# Mutating a nanobody against Sm D2

The target is the small nuclear ribonucleoprotein Sm D2 from Digenea.

Target sequence: MNKCLVLINCRNNKKLLARVKAFDRHCNMVLENVKEMWTEVPRPGKGKKKSKPVNKDRFISKLFLRGDSVILVLRNPLATAAAPPRP

Starting nanobody (both chains are numbered sequentially): QVQLVESGGGLVQPGGSLRLSCAASGFTFSSYDMGWFRQDPGKEREFVAALNSDGSLAAYADSVKGRFTISRDNAKNTLYLQMNNPKPEDTAVYYCARLRGLYSIDDSSEYDYWGQGTQVTVSS

Predicted structure:
């Protein structure tokens, strides 16, 4: 298993920028040096003026990610980021 | 009630082997990622290893990688730590812990239940 940098879109609307330490055939993964990123928009419905989206992140040293929570994995995003995003 | 009970500790010679067990009860063991930590007197608990809920993926502290193997038997509700080629610096109380279901597997604050510990002493 190599330590390639990946960007992972998860079903919980979070993106993970991380190094993959290990994975299996079901896309369960061990990730290291994880930057978990997401955007929050204050709930609309009242007040016509929407707040600007707020970008949030946190660092996670090591984590297990279940494969069934993964939508998309982009390998080596810094070297292959010529035409993001892809649905 | 959740219980984790470690066993298998003791005195071991450098270069030998020892297998720790952690018997789990009071929860659906197969639904939880689990970890092993260790602690010297007067120091913080140190991450040793973690294993995901179906046992397919493991993570290790650099200091034990290649020497220790974490495993589980979900039918027996038991987590294991196989300690091969132990060194005097591996001397510690070893704790089994249940991950709270968040991400940081090497952060002890992410674990919500802990065993009482089992002493491992590696003779120098």
């Amino acid at each position: 298993m190599n330590k390639c940098l990946v960007l992972i879109n998860c079903r919980n609307n979070k993106k993970l920028l991380a190094r993959v330490k290990a994975f299996d055939r079901h896309c369960n993964m061990v990730l290291e040096n994880v930057k978990e990123m997401w955007t929050e928009v204050p709930r609309p419905g009242k007040g016509k003026k929407k707040s600007k989206p707020v970008n949030k992140d946190r660092f996670i040293s090591k984590l297990f990610l279940r494969g069934d929570s993964v939508i998309l994995v982009l390998r080596n995003p810094l070297a292959t980021a010529a035409a993001p995003p892809r649905p | 009630q959740v219980q984790l009970v470690e066993s298998g500790g003791g005195l071991v010679q450098p270069g030998g082997s020892l297998r720790l067990s952690c018997a789990a009860s009071g929860f659906t063991f197969s639904s939880y990622d689990m970890g092993w930590f260790r602690q010297d007197p007067g120091k913080e608990r140190e991450f040793v290893a973690a294993l995901n809920s179906d046992g397919s993926l493991a993570a290790y502290a650099d200091s034990v990688k290649g020497r220790f193997t974490i495993s589980r038997d979900n039918a027996k509700n038991t987590l294991y730590l196989q300690m091969n080629n132990p060194k005097p610096e591996d001397t510690a109380v070893y704790y089994c812990a249940r991950l709270r279901g968040l991400y940081s597997i090497d952060d002890s604050s992410e674990y919500d239940y802990w065993g009482q510990g089992t002493q491992v002493t590696v003779s120098s």

Every structure and outcome here comes from a model's prediction, and none from an experiment.

## Round 1: S53N

The binder's S53, in CDR2, has no steady contact with the target. Claim: S53N makes a better binder than the starting design. Agree or disagree?

Result: Disagree; predicted binding is about equal. N53 only grazes target R66, apparently too lightly to matter. The starting design remains the current lead.

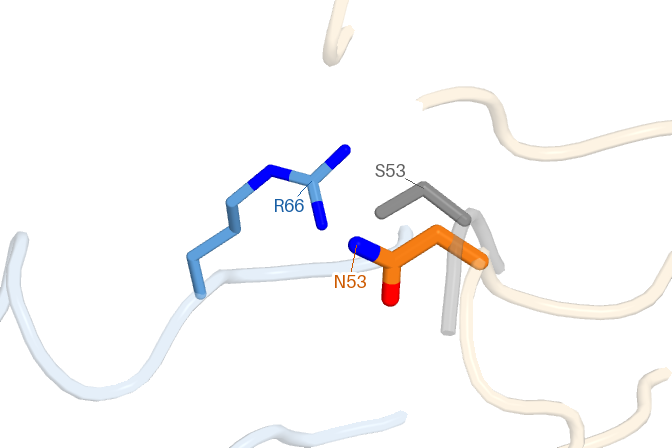
S53N beside target R66, with the old side chain gray, the new one orange and target residues blue. Each close-up shows one of several predicted models, with close polar atoms joined by dashes; a bond that most other predictions lack is treated as absent in the text.

## Round 2: S53Y

The same idle serine now becomes a large aromatic residue. What does S53Y do to target engagement?

Result: Engagement is predicted to strengthen, and S53Y becomes the current lead. Y53 hydrogen-bonds to target N28 and rests against both N28 and R66, so the ring probably bridges a gap that smaller residues leave open. Binder S31 and D33 also gain a backbone hydrogen bond and a salt bridge, respectively, with R66, though some packing is lost elsewhere.

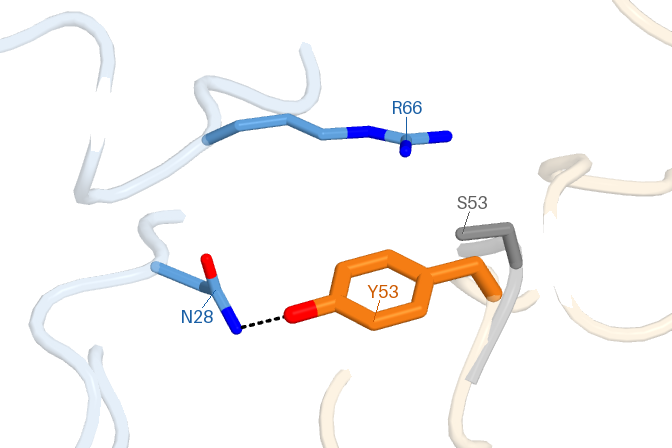
S53Y with target N28 and R66.

## Round 3: L57F+Y103R+S104A

Binder L57, in CDR2, nestles against target A22, F23, N28, M29 and V30. In CDR3, Y103 brushes target R58, K62 and L63, and S104 brushes I60 to K62. How do these mutations affect binding?

Result: The predicted effect is strongly negative. F57 touches more of the target and A104 meets I60, but R103 puts a positive charge near target R58, and binder S56 loses its hydrogen bond to target D24. Repulsion and crowding are both plausible causes.

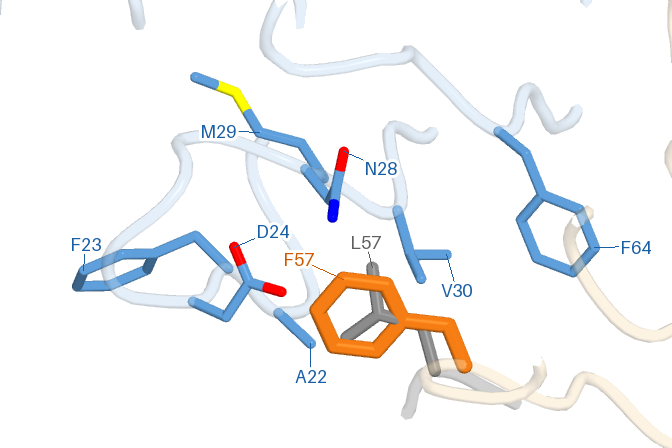
L57F with target A22, F23, D24, N28, M29, V30 and F64.

## Round 4: D33W+N52M+D54L

Binder D33 (CDR1) and N52 (CDR2) lie against target F64, with D33 also pairing with R66. Binder D54 sits near the like-charged target D24. Claim: this more hydrophobic trio beats the current lead. Agree or disagree?

Result: Disagree; it is predicted to bind far worse, and the model cannot place it confidently. Losing the salt bridge and adding bulk around F64 may outweigh any relief from charge repulsion.

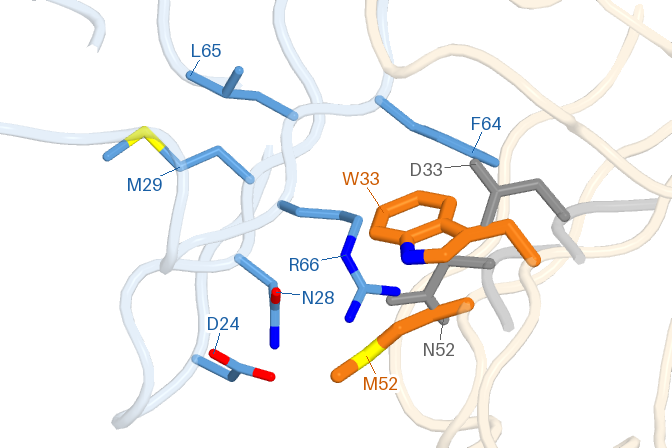
D33W and N52M near target D24, N28, F64 and R66.

## Round 5: A50K+D54E+S56E

In CDR2, A50 touches target F64, D54 neighbors target D24, and S56 hydrogen-bonds to D24. What follows for engagement when all three carry long, charged side chains?

Result: Much weaker engagement is predicted, with no reliable bound arrangement. Glutamates probably repel D24, and lysine seems a poor partner for the tight, nonpolar contact with F64.

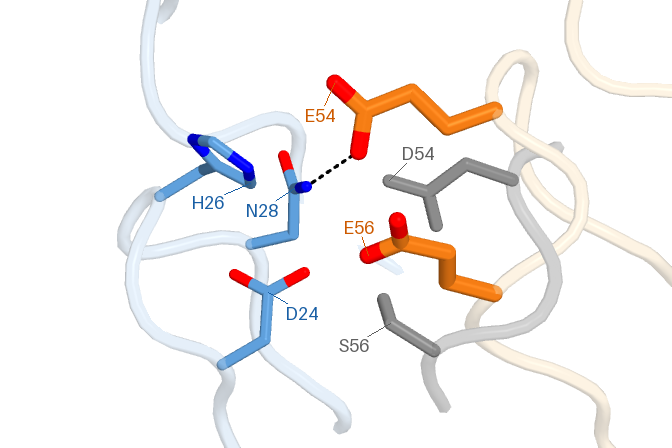
D54E and S56E near target D24, H26 and N28.

## Round 6: Y103E

Binder Y103 only skims target R58, K62 and L63. What is the effect of Y103E on binding?

Result: Neutral, by prediction, so the current lead keeps its tyrosine. E103 does form a salt bridge with target R58, but exposed ion pairs often barely repay the cost of shedding water, which may apply here.

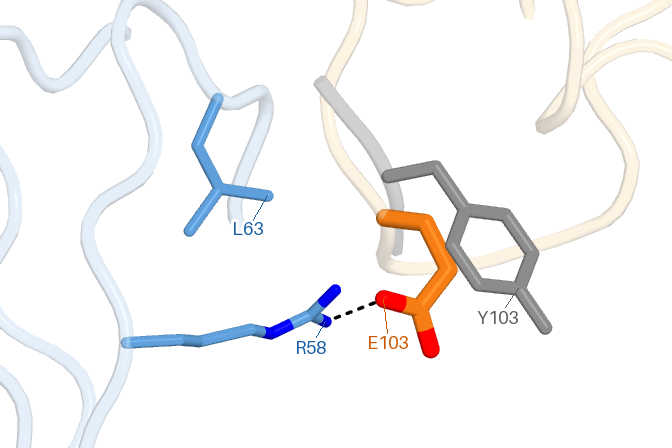
Y103E with target R58 and L63.

## Round 7: Y53L+S56A+L57V

Binder Y53 holds target N28 and R66, S56 bonds to D24, and L57 covers the patch around F23 and V30. Claim: these smaller residues make a better binder. Agree or disagree?

Result: Disagree; predicted binding is far worse, and no dependable complex emerges. Removing two hydroxyls and a ring while shortening the leucine probably weakens too much of CDR2's grip at once.

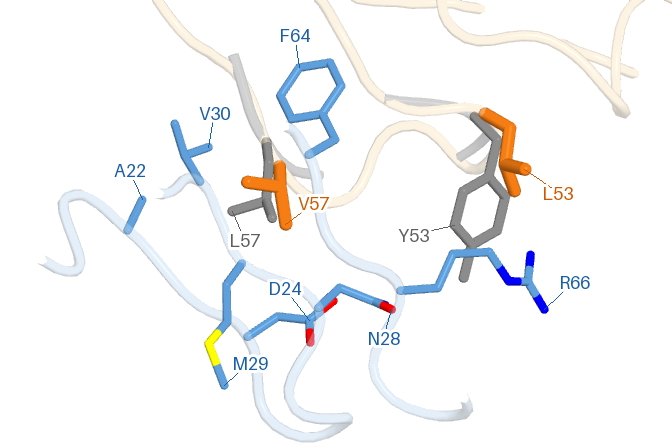
L57V and Y53L near target A22, N28, V30, F64 and R66.

## Round 8: D54S+L102G+Y103E

Binder D54 still faces target D24. In CDR3, L102 lightly touches target L63, F64, R66 and S69, while Y103 skims R58, K62 and L63. What do you expect for engagement?

Result: Stronger engagement is predicted, and all three mutations enter the current lead. S54 removes the like-charge pairing with D24, G102 grazes R58 and L63, and E103 forms its salt bridge with R58. Since Y103E alone was neutral, the gain probably needs at least one of the others, perhaps through reduced repulsion or a freer loop.

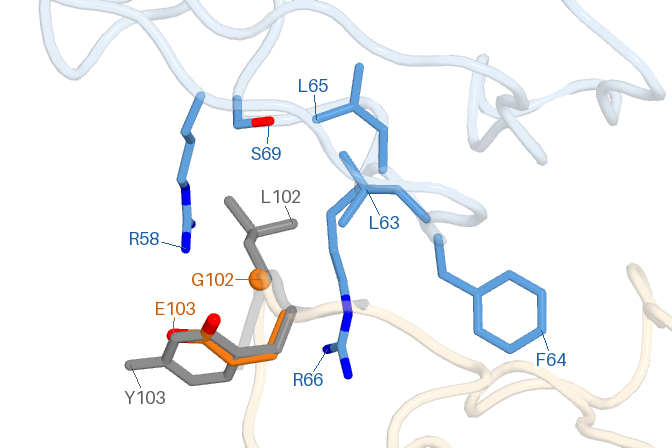
Y103E and L102G near target R58, L63, F64 and R66.

## Round 9: I105L

Binder I105, in CDR3, makes a backbone-to-backbone hydrogen bond with target K62 and lies along the strand from K62 to F64. What is the effect of I105L?

Result: The prediction is neutral, and I105 stays. Leucine keeps the same bond and packing, suggesting that this site tolerates either branching pattern.

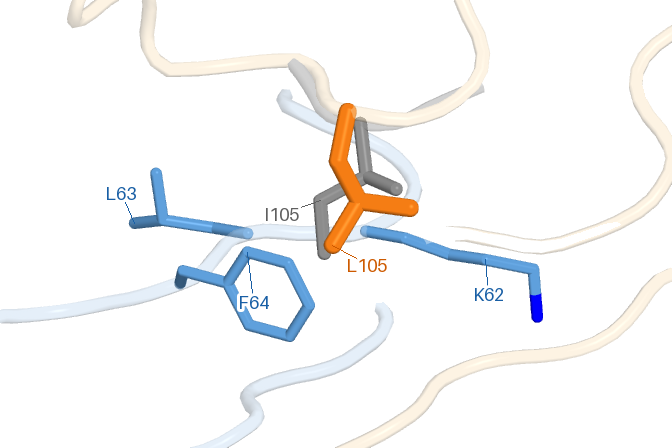
I105L with target K62, L63 and F64.

## Round 10: I105Q

Now that isoleucine, lying along target K62 to F64, becomes polar. Claim: I105Q improves on the current lead. Agree or disagree?

Result: Disagree; it is predicted to bind far worse. Q105 keeps the same contacts, so those alone do not explain the drop. With isoleucine and leucine both accepted, the likely cost is burying an amide against a largely nonpolar surface.

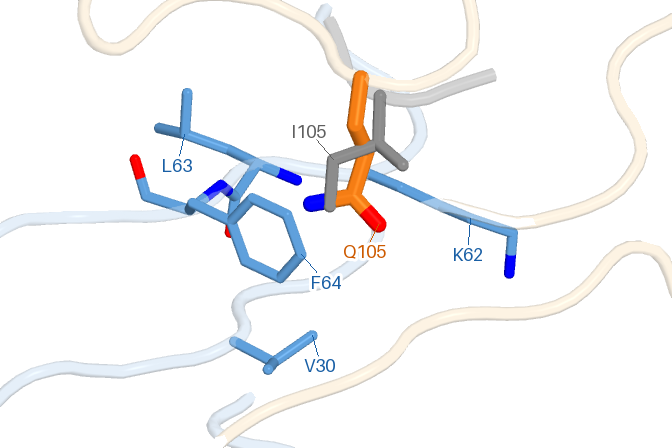
I105Q with target V30, K62, L63 and F64.

## Round 11: Y53F+L57F+E103Y

Binder Y53 bonds to target N28, L57 fills the patch around F23 and V30, and E103 pairs with R58. How does engagement respond to these aromatic substitutions?

Result: It is predicted to weaken greatly. F53 keeps its packing without the hydrogen bond, F57 reaches target F64, and Y103 trades the salt bridge for a hydrogen bond to target N12 and new packing. As in round 3, L57F coincides with binder S56 losing its bond to D24, making it a suspect, though it is not isolated.

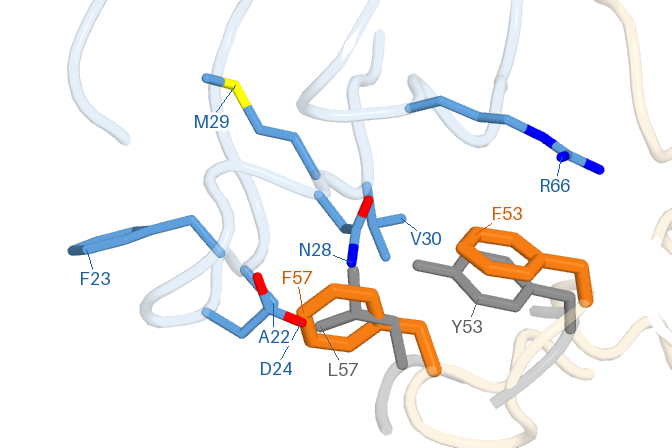
L57F and Y53F with target F23, D24, N28, V30 and R66.

## Round 12: S56Y+L57I+G102H

Binder S56 bonds to target D24, L57 occupies the neighboring patch, and G102 grazes R58 and L63. Is the effect on binding positive, negative or neutral?

Result: Negative, the model predicts. H102 reaches target R66, but Y56 hardly meets D24, and I57 gives up N28 and M29 while gaining F64. The CDR2 losses plausibly outweigh the additions.

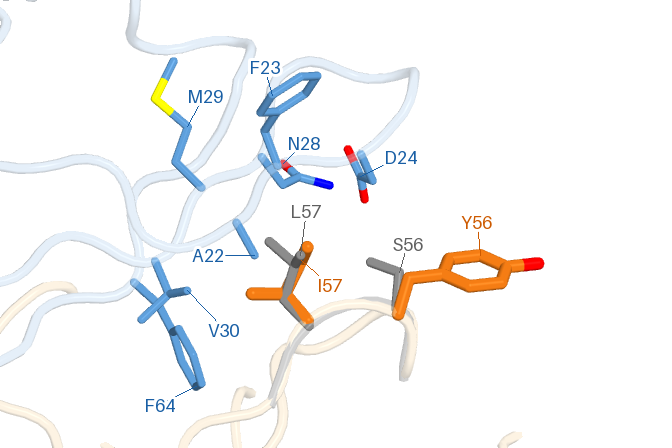
L57I and S56Y with target F23, D24, N28, M29, V30 and F64.

## Round 13: N52I+Y53Q+D106E

Binder N52 touches target F64, and Y53 holds N28 and R66. In CDR3, D106 hydrogen-bonds to target S61 and leans on K62. Claim: this variant outperforms the current lead. Agree or disagree?

Result: Disagree; predicted binding is worse. I52 adds contact with N28, E106 adds a salt bridge to K62, and Q53 hydrogen-bonds to R66. However, the ring's packing disappears, as does binder S31's bond to R66, and these losses may matter more.

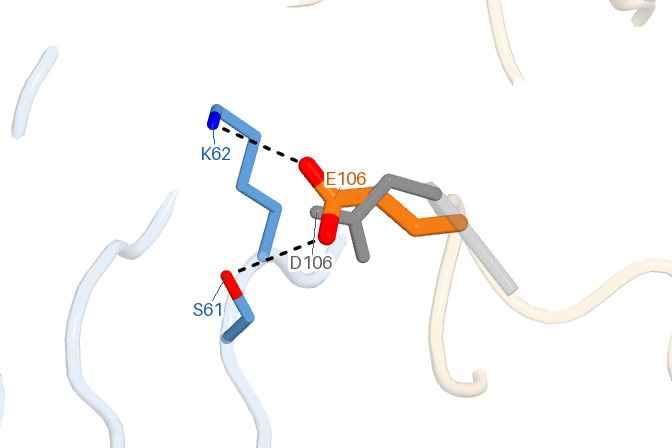
D106E with target S61 and K62.

## Round 14: L51T+S54N+L57Y

In CDR2, L51 just reaches target F64, S54 just reaches D24, and L57 sits in its usual patch. What is the consequence for engagement?

Result: Expect it to be much weaker. T51 and N54 make only glancing contacts. Y57 hydrogen-bonds to the backbone of target F23 and D24 but loses packing against D24, N28 and M29, hinting that a ring fits less well than leucine.

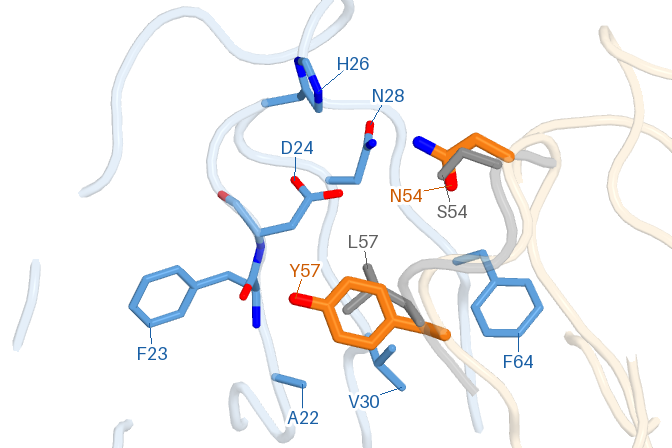
L57Y and S54N with target A22, F23, D24, N28 and V30.

## Round 15: S108A

Binder S108, in CDR3, has no lasting contact with the target. What effect does S108A have on binding?

Result: The predicted effect is neutral, and S108 stays. Alanine makes no steady contact either, so the interface probably does not notice the exchange.

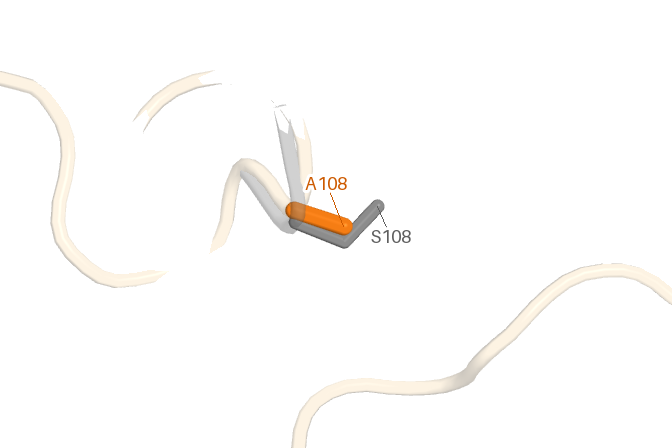
S108A, with no target residue close enough to draw.

## Round 16: Y53F+G101P+E110D

Binder Y53 bonds to target N28 and rests on N28 and R66, whereas G101 and E110, in CDR3, have no steady target contact. Claim: this variant binds better than the current lead. Agree or disagree?

Result: Agree; it is predicted to bind better and becomes the current lead. F53 keeps the packing, suggesting that the hydroxyl is dispensable. P101 and D110 make no steady contacts, but binder G102 gains a backbone hydrogen bond to target R58. Proline may preorganize the loop, though no single mutation can take the credit.

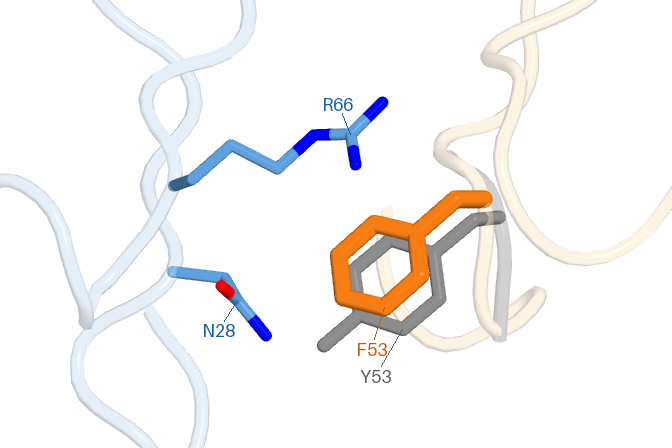
Y53F with target N28 and R66.

## Round 17: A50I+N52H+S104G

Binder A50 and N52 both touch target F64, while S104 brushes I60 to K62. What happens to engagement?

Result: It is predicted to fall sharply, leaving no trustworthy bound structure. As in rounds 4 and 5, larger side chains may crowd F64, and glycine could also loosen CDR3.

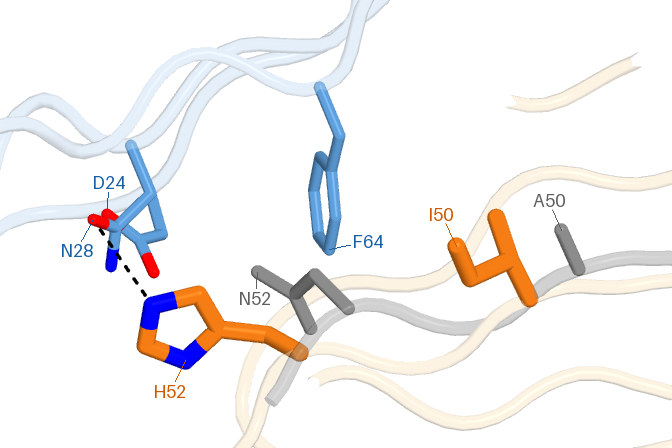
N52H and A50I near target D24, N28 and F64.

## Round 18: S31D

Binder S31, in CDR1, makes a backbone hydrogen bond with target R66. How does S31D affect binding?

Result: Neutral, according to the model, so S31 stays. D31 keeps that bond without adding a salt bridge, consistent with a contact that depends on the main chain.

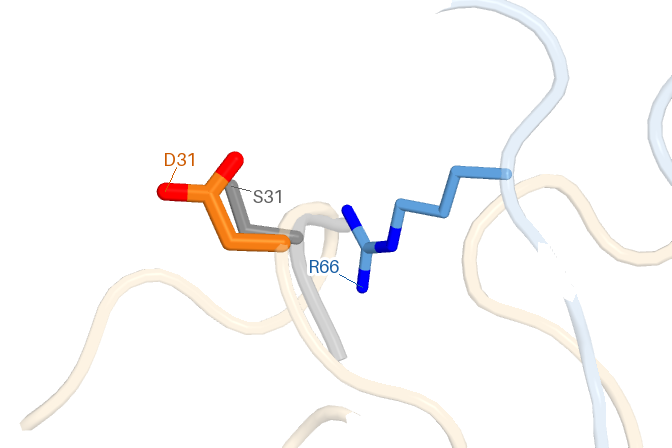
S31D with target R66.

## What this target wants

The best design comes from round 16 and carries S53F+D54S+G101P+L102G+Y103E+E110D relative to the start. It is predicted to bind far better than the starting nanobody, with a confidently modelled interface.

Final sequence: QVQLVESGGGLVQPGGSLRLSCAASGFTFSSYDMGWFRQDPGKEREFVAALNFSGSLAAYADSVKGRFTISRDNAKNTLYLQMNNPKPEDTAVYYCARLRPGESIDDSSDYDYWGQGTQVTVSS

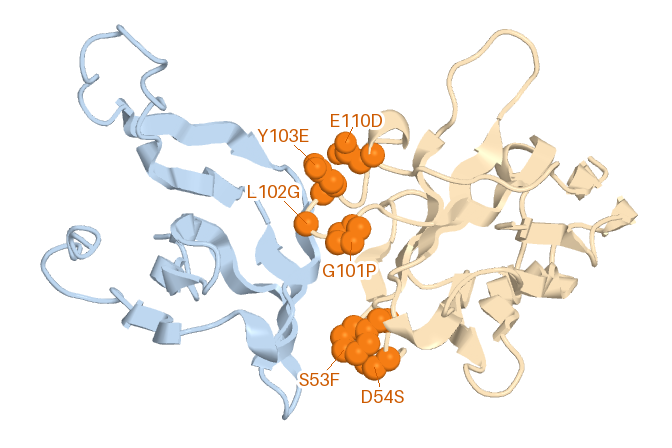
The final complex, with the target pale blue, the binder pale orange and side chains that differ from the start as orange spheres.

The predictions favor an aromatic ring at binder position 53, against target N28 and R66, and a branched hydrophobic residue at 105, along target K62 to F64. These preferences have the most direct support, from single mutations. They also favor keeping leucine at 57 on the patch around target F23 and V30, and compact residues at 50 and 52 beside target F64, although those positions change only in combinations.

Around this core, the favored design pairs binder D33 with target R66 and E103 with R58, while binder S56 and D106 hydrogen-bond to target D24 and S61. It has a neutral serine at 54 and a proline-glycine pair at 101 and 102, and backbone hydrogen bonds add further ties to target R58, K62 and R66.

The predictions argue against a polar side chain at binder 105 and, less directly, against bulk around target F64, negative charge near D24 and positive charge near R58. An added contact, even a salt bridge, does not by itself guarantee better predicted binding.